The starting design is an antibody Fv that sits against a largely helical face of urease subunit gamma from the Terrabacteria group, touching it with both VH and VL.

Target sequence: MQLTQREQEKLLIFVAAELARKRQQRGLKLNYPEAMAILTAEIMEAARDGRSVAEIMTFGTTILRREDVMDGIAEMITDVQVEATFPDGTKLVTLHDPIQE

Starting design: VH: QVQLQQSGPRLVRPSQTLSLTCAISGDSVTDSRSAWSWIRQSPSRGLEWLGRTYFNGKARNDYAVSVKSRITVNPDTSRNQFTLQLNSVTPEDTALYYCARARGEIFHPGHGPFDYWGQGTLVTVSS VL: QSALTQPASVSGSPGQSITISCTGTSSDDVVFILLNWYQQHPDKAPKVLLYEVNKRPSGVSSRFSGSKSGNTASLTISGLQAEDQADYHCSSLLKNFQVVFGGGTKLTVL

Predicted structure:
Amino acid sequence: MQLTQREQEKLLIFVAAELARKRQQRGLKLNYPEAMAILTAEIMEAARDGRSVAEIMTFGTTILRREDVMDGIAEMITDVQVEATFPDGTKLVTLHDPIQE
Amino acid sequence: QVQLQQSGPRLVRPSQTLSLTCAISGDSVTDSRSAWSWIRQSPSRGLEWLGRTYFNGKARNDYAVSVKSRITVNPDTSRNQFTLQLNSVTPEDTALYYCARARGEIFHPGHGPFDYWGQGTLVTVSS
Amino acid sequence: QSALTQPASVSGSPGQSITISCTGTSSDDVVFILLNWYQQHPDKAPKVLLYEVNKRPSGVSSRFSGSKSGNTASLTISGLQAEDQADYHCSSLLKNFQVVFGGGTKLTVL
Repeated sequence: MQLTQREQEKLLIFVAAELARKRQQRGLKLNYPEAMAILTAEIMEAARDGRSVAEIMTFGTTILRREDVMDGIAEMITDVQVEATFPDGTKLVTLHDPIQE
Repeated sequence: QVQLQQSGPRLVRPSQTLSLTCAISGDSVTDSRSAWSWIRQSPSRGLEWLGRTYFNGKARNDYAVSVKSRITVNPDTSRNQFTLQLNSVTPEDTALYYCARARGEIFHPGHGPFDYWGQGTLVTVSS
Repeated sequence: QSALTQPASVSGSPGQSITISCTGTSSDDVVFILLNWYQQHPDKAPKVLLYEVNKRPSGVSSRFSGSKSGNTASLTISGLQAEDQADYHCSSLLKNFQVVFGGGTKLTVL
């Protein structure tokens, strides 16, 4: 069985998020790619769980706090856009300013 | 298996400090996947979350707005426990106090449900 | 006044299905995807019944189910049994990372 390129990209996001979670558990402040991986993976999982776009946008502001990331990362991440698979089709989810105090 | 064992006095005089301790077995107070909370219950107010401590590189705290000026929650890593201190108590602080662990599969430890609770300590504040 | 509102009491007969509601009272402060349900028998600490609206921990009967519509989460108990008589609490995270509990619902099994 061979994965499509999109399926390969989703697997890489999962692995990057798992690595970032292990670093977070060790108490490390996350860098930009680590924070992006976690936010992206959480959106994808919530969509797969059948949560609405509106619910994910509200939930998305509670995934990471400013204290979880290195200085400046919160301001660098203004929008996170994910094409996510829902039970009823593929939709675009955009989180606005997802890392807040 | 995780167990939370509470200790502390059951009678406190008004204006004094209420102090409770929650001893943890089967888990570590420093585990970054967990948050450690104090919750109280009274007939008039039901369940009230008071505050939490958790580790993210160092000990961090969040406190309920209603008690923020009077509360401290501290971990004790050497004894694997955490404490509640509530200053300047009044009879309105009379309640059944619980410690509880929050842990979920979501990244922030405060997201998870309270999956383990202490046995409860009824604290009476009166002269 | 809590940000989550529950009915004070609900009753049902054995074998029936009942539903307990939990409604957000302010605008968008409640993170409903993180809403939990707790069961509390007299003189005991609460126990997790459901988390993240509809997820069941290991050991919780499939008679307990959760749903959400708009600003209201619902706990449904099917095949009501005498041991289901207890207090039921909803709880969630607010956007400012505060935790809120509903006022609780006393379930009476007739």

Every structure and every shift in binding here is computed, not measured. Binder residues are marked VH or VL and numbered sequentially along each chain, rather than by an antibody scheme.

VL Val31, Ile33 and Leu34 gather with VH Ile106 around target Phe59, while VL Leu93 and Phe97 and VH His111 lie against target Thr62. Salt bridges include VH Arg60 to target Glu67, VH Asp62 to target Arg65, and VL Lys68 to target Glu55. Each step alters the best design so far, called the incumbent.

Does VH Gly57Asn + Arg60Phe bind better or worse than the starting design?

Prediction: Far worse. In CDR-H2, VH Gly57 only grazes target Gly27, whereas VH Arg60 pairs with target Glu67. Phenylalanine cannot form that salt bridge, a plausible cost, but the variant cannot be placed reliably on the target, so the cause stays open.

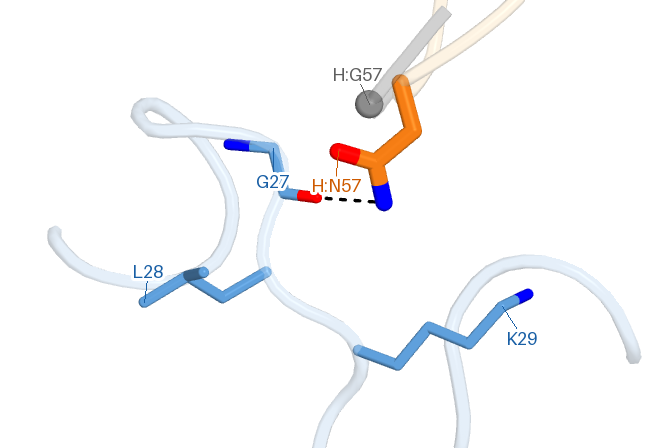
VH Gly57Asn near target Gly27, Leu28 and Lys29, with the old side chain gray, the new one orange and target residues blue. Here and below, any dashes link polar atoms that lie close in one sampled model; the text follows the consensus of the predictions, so the two can differ.

Is VH Phe107Tyr worth synthesizing for tighter binding?

Prediction: Yes, likely worth it, and it becomes the incumbent. This CDR-H3 ring stays against target Arg21 and now reaches Glu42; its added hydroxyl may suit those charged surroundings. VL Ile33 also gains contact with target Glu55 and Ile56.

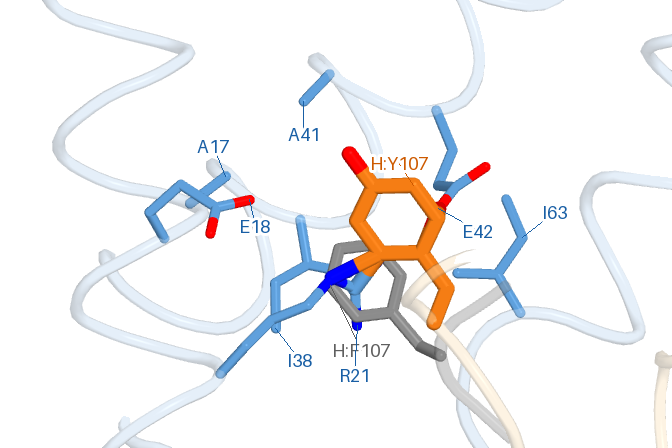
VH Phe107Tyr with target Glu18, Arg21 and Glu42.

Is the effect of VL Phe97Arg on affinity positive, negative or null?

Prediction: Negative. The CDR-L3 phenylalanine rests on target Thr62, Arg65 and Glu101. Arginine hydrogen-bonds to the target backbone at Leu64 and Glu101, but leaves Thr62 and brings positive charge beside Arg65. Repulsion and lost packing probably outweigh the new bonds.

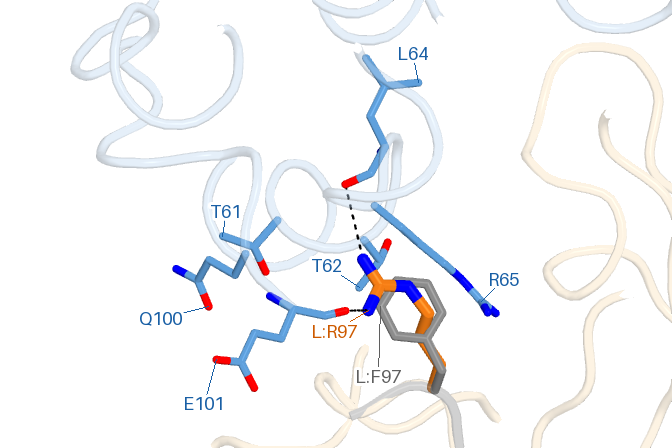
VL Phe97Arg with target Thr62, Leu64, Arg65 and Glu101.

Is VL Ile33Asp + Phe97Asp deleterious to binding?

Prediction: Yes, severely. VL Ile33 in CDR-L1 covers target Arg51, Glu55, Ile56 and Phe59, and VL Phe97 covers the patch around target Thr62. No dependable arrangement emerges for the variant, though short, charged side chains seem poor substitutes for this hydrophobic packing.

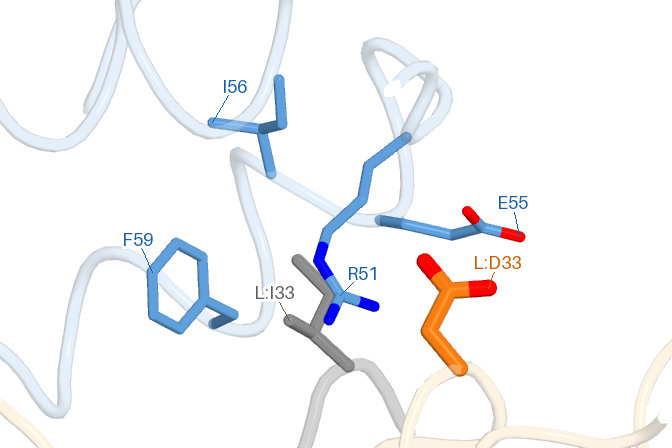
VL Ile33Asp with target Arg51, Glu55, Ile56 and Phe59.

Gain, loss or no change from VH Asn56Gln?

Prediction: No appreciable change, so the incumbent stays. This CDR-H2 residue keeps touching target Gln24 but loses its hydrogen bond to Asp68. That bond may be dispensable, or offset by new ones elsewhere, including a backbone hydrogen bond between VH Gly57 and target Gln25.

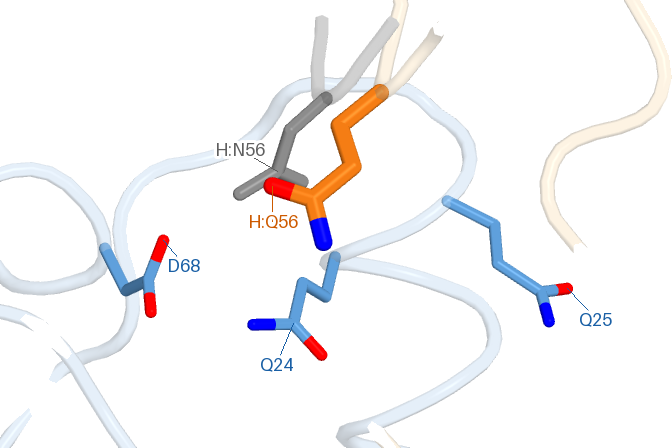
VH Asn56Gln with target Gln24, Gln25 and Asp68.

True or false: VH Asn56Leu + Gly110Val boosts affinity?

Prediction: True, affinity rises, and both changes carry forward. Leucine also gives up the bond to target Asp68 while lying against Gln24. VH position 110, in CDR-H3, has no lasting target contact before or after. Elsewhere, VH His111 meets target Phe59 and VL Glu52 forms a salt bridge with target Arg51. Either change could be responsible.

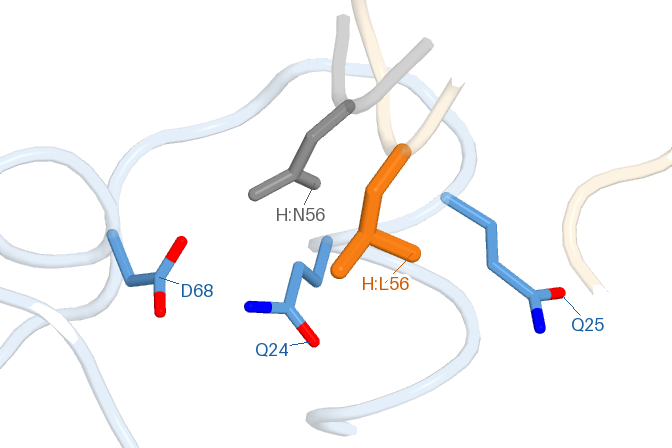
VH Asn56Leu with target Gln24, Gln25 and Asp68.

Does VH Ile106Leu bind better or worse than the incumbent?

Prediction: Better; binding improves and the change is kept. Both isomers pack against target Phe59 from CDR-H3. Leucine's different branching may let the loop settle more comfortably, since neighbouring VH Tyr107 gains a hydrogen bond to the backbone of target Arg21.

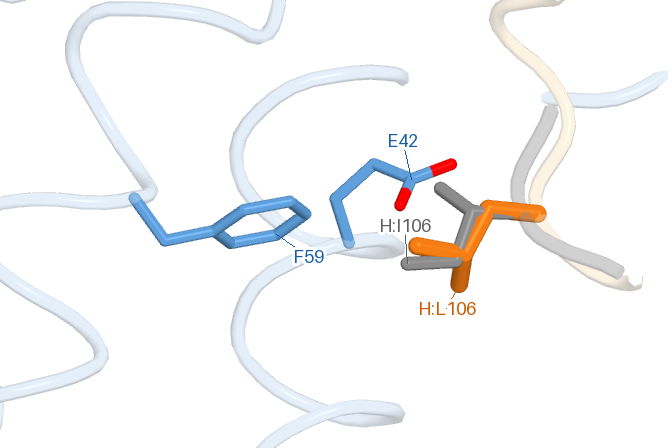
VH Ile106Leu with target Glu42 and Phe59.

If the goal is tighter binding, is VL Leu93Arg worth making?

Prediction: No, it probably binds worse. The CDR-L3 leucine touches target Thr62, while arginine finds no stable partner. VH His111 also loses its packing on target Phe59 and a hydrogen bond to Thr62. Extra packing by VH Tyr107 apparently fails to compensate.

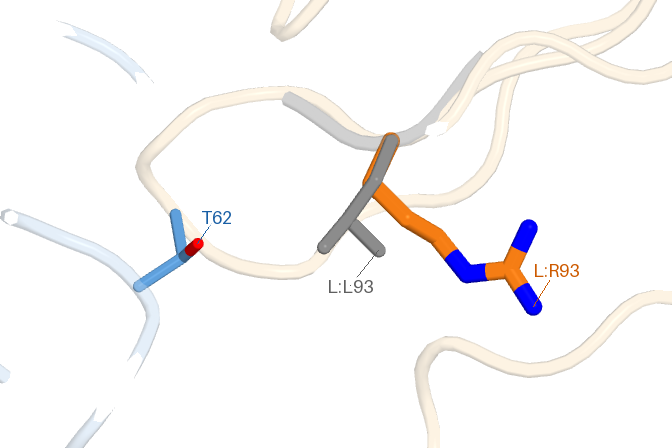
VL Leu93Arg with target Thr62.

Does VH Leu56Thr have a positive, negative or null effect on affinity?

Prediction: Strongly negative. Leucine lies against target Gln24, whereas threonine only skims Gln24, Gly27 and Asp68. VH Arg60 also ends up near the like-charged target Arg65. Since asparagine, glutamine and leucine all pack here, threonine may have too little reach.

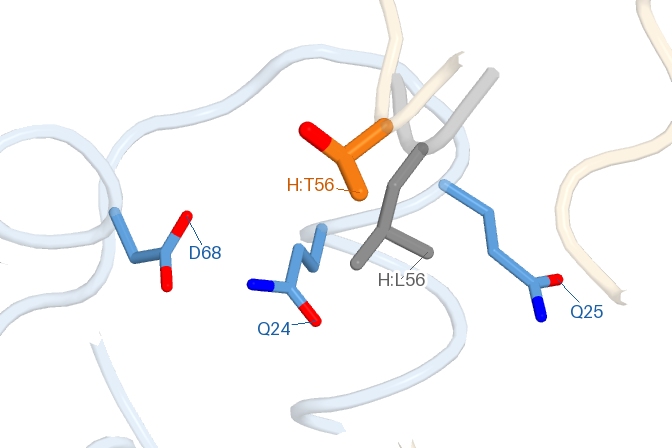
VH Leu56Thr with target Gln24, Gln25 and Asp68.

Does VH Pro113Ala + VL Phe97Arg harm binding?

Prediction: Yes, greatly. Arginine again trades aromatic packing for backbone hydrogen bonds, here to target Thr62 and Ile63, and approaches the positive Arg65. Neither residue at VH position 113 holds a target contact, but removing proline might loosen CDR-H3, where VH Tyr107 loses its hydrogen bonds.

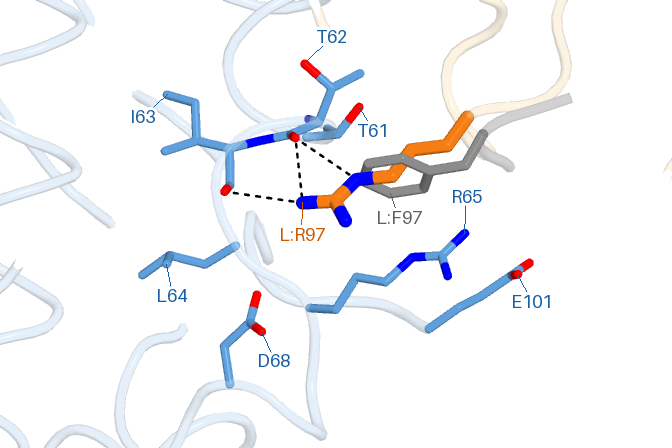
VL Phe97Arg with target Thr62, Ile63 and Arg65.

Does VH Lys58Tyr + Tyr107Glu bring a gain, a loss or no change?

Prediction: Essentially no change, and neither is kept. VH Lys58 in CDR-H2 hardly reaches target Glu67, while tyrosine hydrogen-bonds to its backbone. VH Glu107 trades hydrogen bonds with target Arg21 and Gln24 for a salt bridge to Arg21, but sits near the negative Glu18. Benefits and costs may cancel.

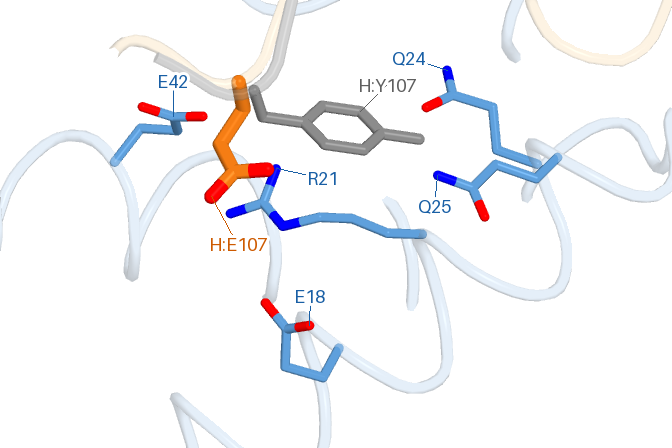
VH Tyr107Glu with target Glu18, Arg21 and Gln24.

True or false: VH Ser32His + Tyr107Phe raises affinity?

Prediction: False; affinity goes down. Histidine in CDR-H1 preserves serine's hydrogen bond to target Gln25 and adds packing. Phenylalanine still touches target Arg21 but loses the hydrogen bonds to its backbone and to Gln24. The missing hydroxyl is a reasonable suspect, given the earlier single change at VH position 107.

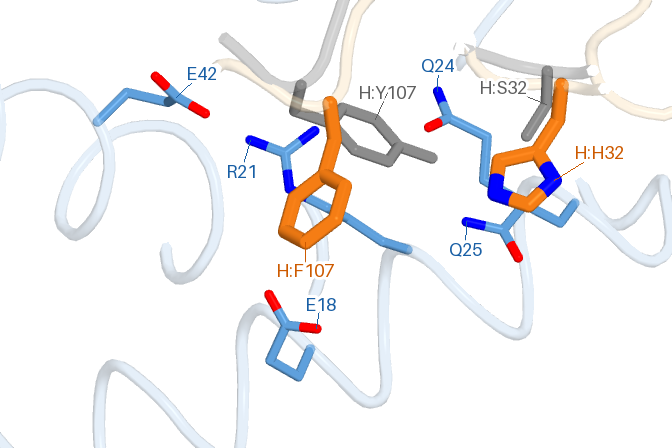
VH Ser32His + Tyr107Phe with target Arg21, Gln24 and Gln25.

Would VL Phe97Gln bind better or worse than the incumbent?

Prediction: Much worse. Glutamine touches and hydrogen-bonds to target Arg65 but abandons Thr62 and Glu101, and VH Tyr107 loses its hydrogen bonds. Because glutamine is neutral, the result suggests that the ring's broad packing matters at this position, beyond any question of charge.

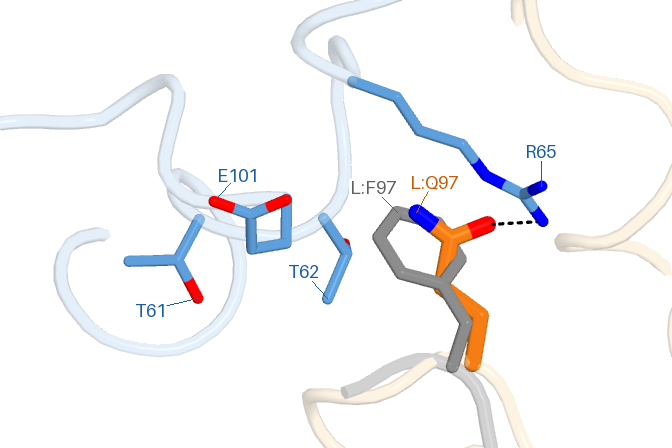
VL Phe97Gln with target Thr62, Arg65 and Glu101.

Is VH Lys58Gln + VL Leu34Glu worth ordering for tighter binding?

Prediction: No, binding probably weakens. VH position 58 loses a marginal contact with target Glu67, and VL position 34, in CDR-L1, lets go of target Phe59. Putting a carboxylate in that hydrophobic cluster seems the likelier cost, though the changes are not tested separately.

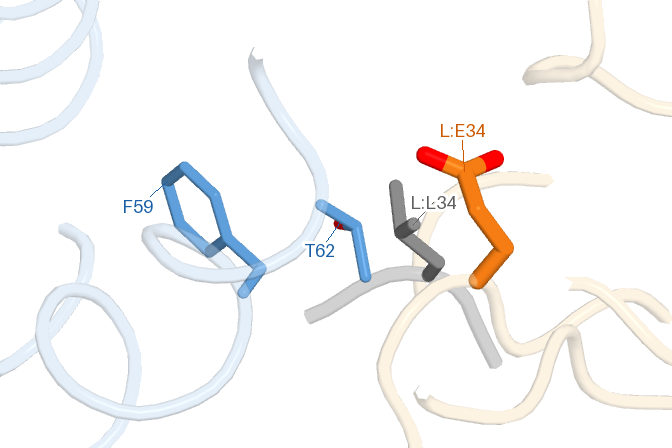
VL Leu34Glu with target Phe59 and Thr62.

Is the effect of VH Tyr107Gln + VL Phe97Trp positive, negative or null?

Prediction: Positive, making this the incumbent. Tryptophan retains contact with target Thr62, Arg65 and Glu101 and extends to Ile63. Glutamine lies against target Arg21 and Glu42 without tyrosine's hydrogen bonds. The larger aromatic surface is an appealing explanation, but the credit belongs to the pair.

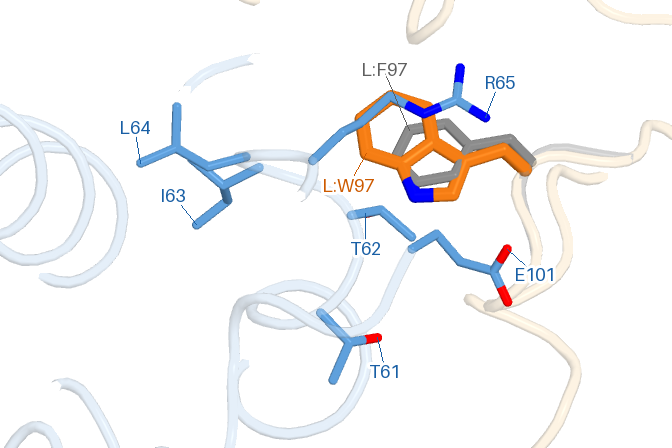
VL Phe97Trp with target Thr62, Ile63, Arg65 and Glu101.

Is VH Gln107Tyr + VL Trp97Tyr deleterious to binding?

Prediction: Yes, deleterious. VH Tyr107 recovers its hydrogen bonds to target Gln24 and the Arg21 backbone. VL Tyr97 bonds to the backbone of target Thr62 but no longer covers Ile63 or Glu101. The added hydrogen bonds seem not to repay the lost packing.

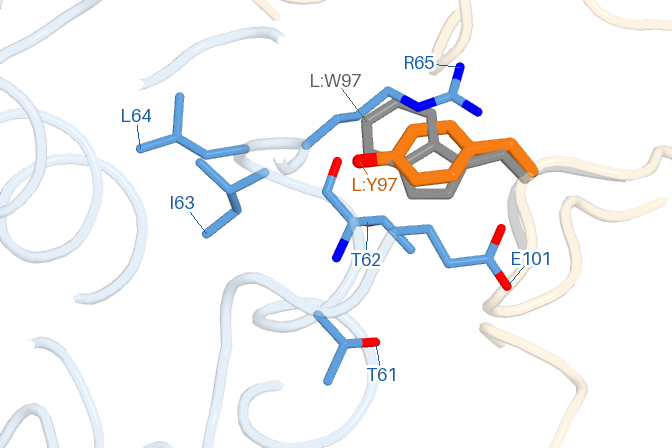
VL Trp97Tyr with target Thr62, Ile63, Arg65 and Glu101.

Gain, loss or no change from VH Leu56Lys + VL Glu52Ser?

Prediction: Loss. Lysine merely brushes target Gln24, where leucine packs. Serine in CDR-L2 preserves the backbone hydrogen bond to target Arg51 but cannot replace glutamate's salt bridge. Either weakened contact could contribute.

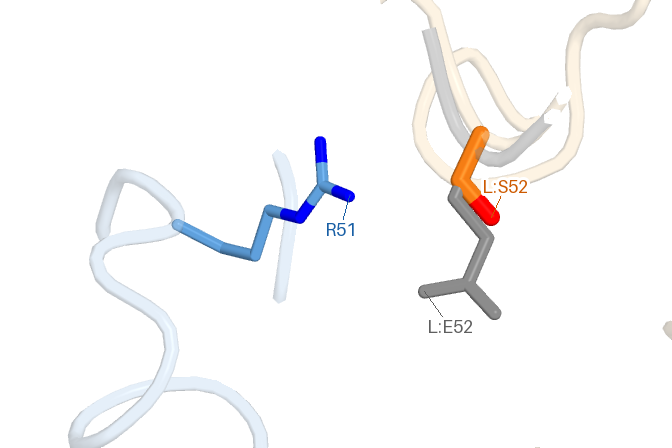
VL Glu52Ser with target Arg51.

True or false: VL Val31His + Glu52Ile strengthens binding?

Prediction: False; affinity falls sharply. Histidine in CDR-L1 keeps valine's contact with target Phe59, adds Thr58 and hydrogen-bonds to Thr62. Isoleucine, however, forfeits the salt bridge to target Arg51, and VL Ile33 slips off target Ile56. Both steps that remove VL Glu52 fare worse, suggesting its charge matters, although neither isolates it.

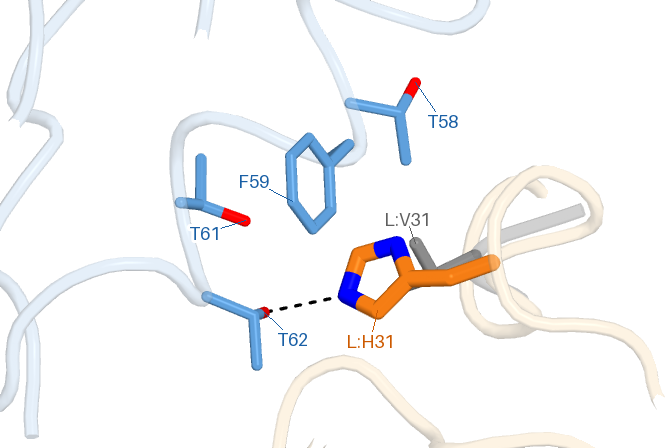
VL Val31His with target Thr58, Phe59 and Thr62.

The best design overall carries VH Asn56Leu + Ile106Leu + Phe107Gln + Gly110Val and VL Phe97Trp. It is predicted to bind far better than the start, with a confidently modelled interface.

Final design: VH: QVQLQQSGPRLVRPSQTLSLTCAISGDSVTDSRSAWSWIRQSPSRGLEWLGRTYFLGKARNDYAVSVKSRITVNPDTSRNQFTLQLNSVTPEDTALYYCARARGELQHPVHGPFDYWGQGTLVTVSS VL: QSALTQPASVSGSPGQSITISCTGTSSDDVVFILLNWYQQHPDKAPKVLLYEVNKRPSGVSSRFSGSKSGNTASLTISGLQAEDQADYHCSSLLKNWQVVFGGGTKLTVL

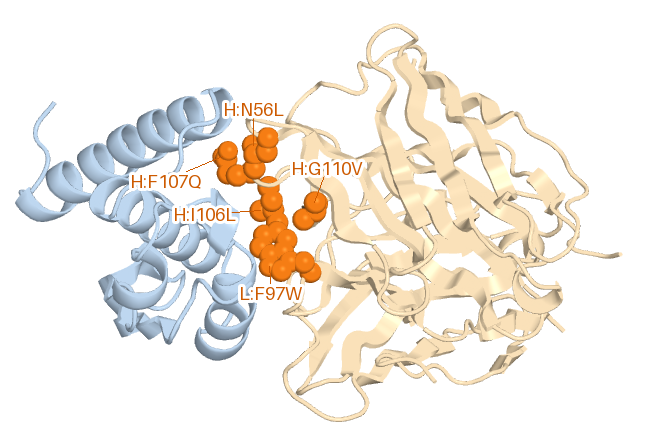
The whole final complex, with the target pale blue, the binder pale orange and side chains that differ from the start as orange spheres.

Against this target, the predictions favor hydrophobic packing around its Phe59 and Thr62. That means nonpolar side chains at VL positions 31, 33, 34 and 93, with VH His111 alongside, and a broad aromatic ring at VL position 97, tryptophan in the best combination. Leucine suits VH position 56, against target Gln24. It is also favored at VH position 106, although its contact with target Phe59 is not evident in the final model. VH position 107, facing target Arg21, accepts polar side chains: tyrosine improves on phenylalanine, and glutamine works alongside VL Trp97.

Around this core, the predictions favor keeping complementary charges: VH Arg60 with target Glu67 and Asp68, VH Asp62 with target Arg65, VL Glu52 with target Arg51, and VL Lys68 with target Glu55. They argue against putting charge into the hydrophobic positions, shortening VH position 56 to threonine, or trading the broad packing at VL position 97 for hydrogen bonds.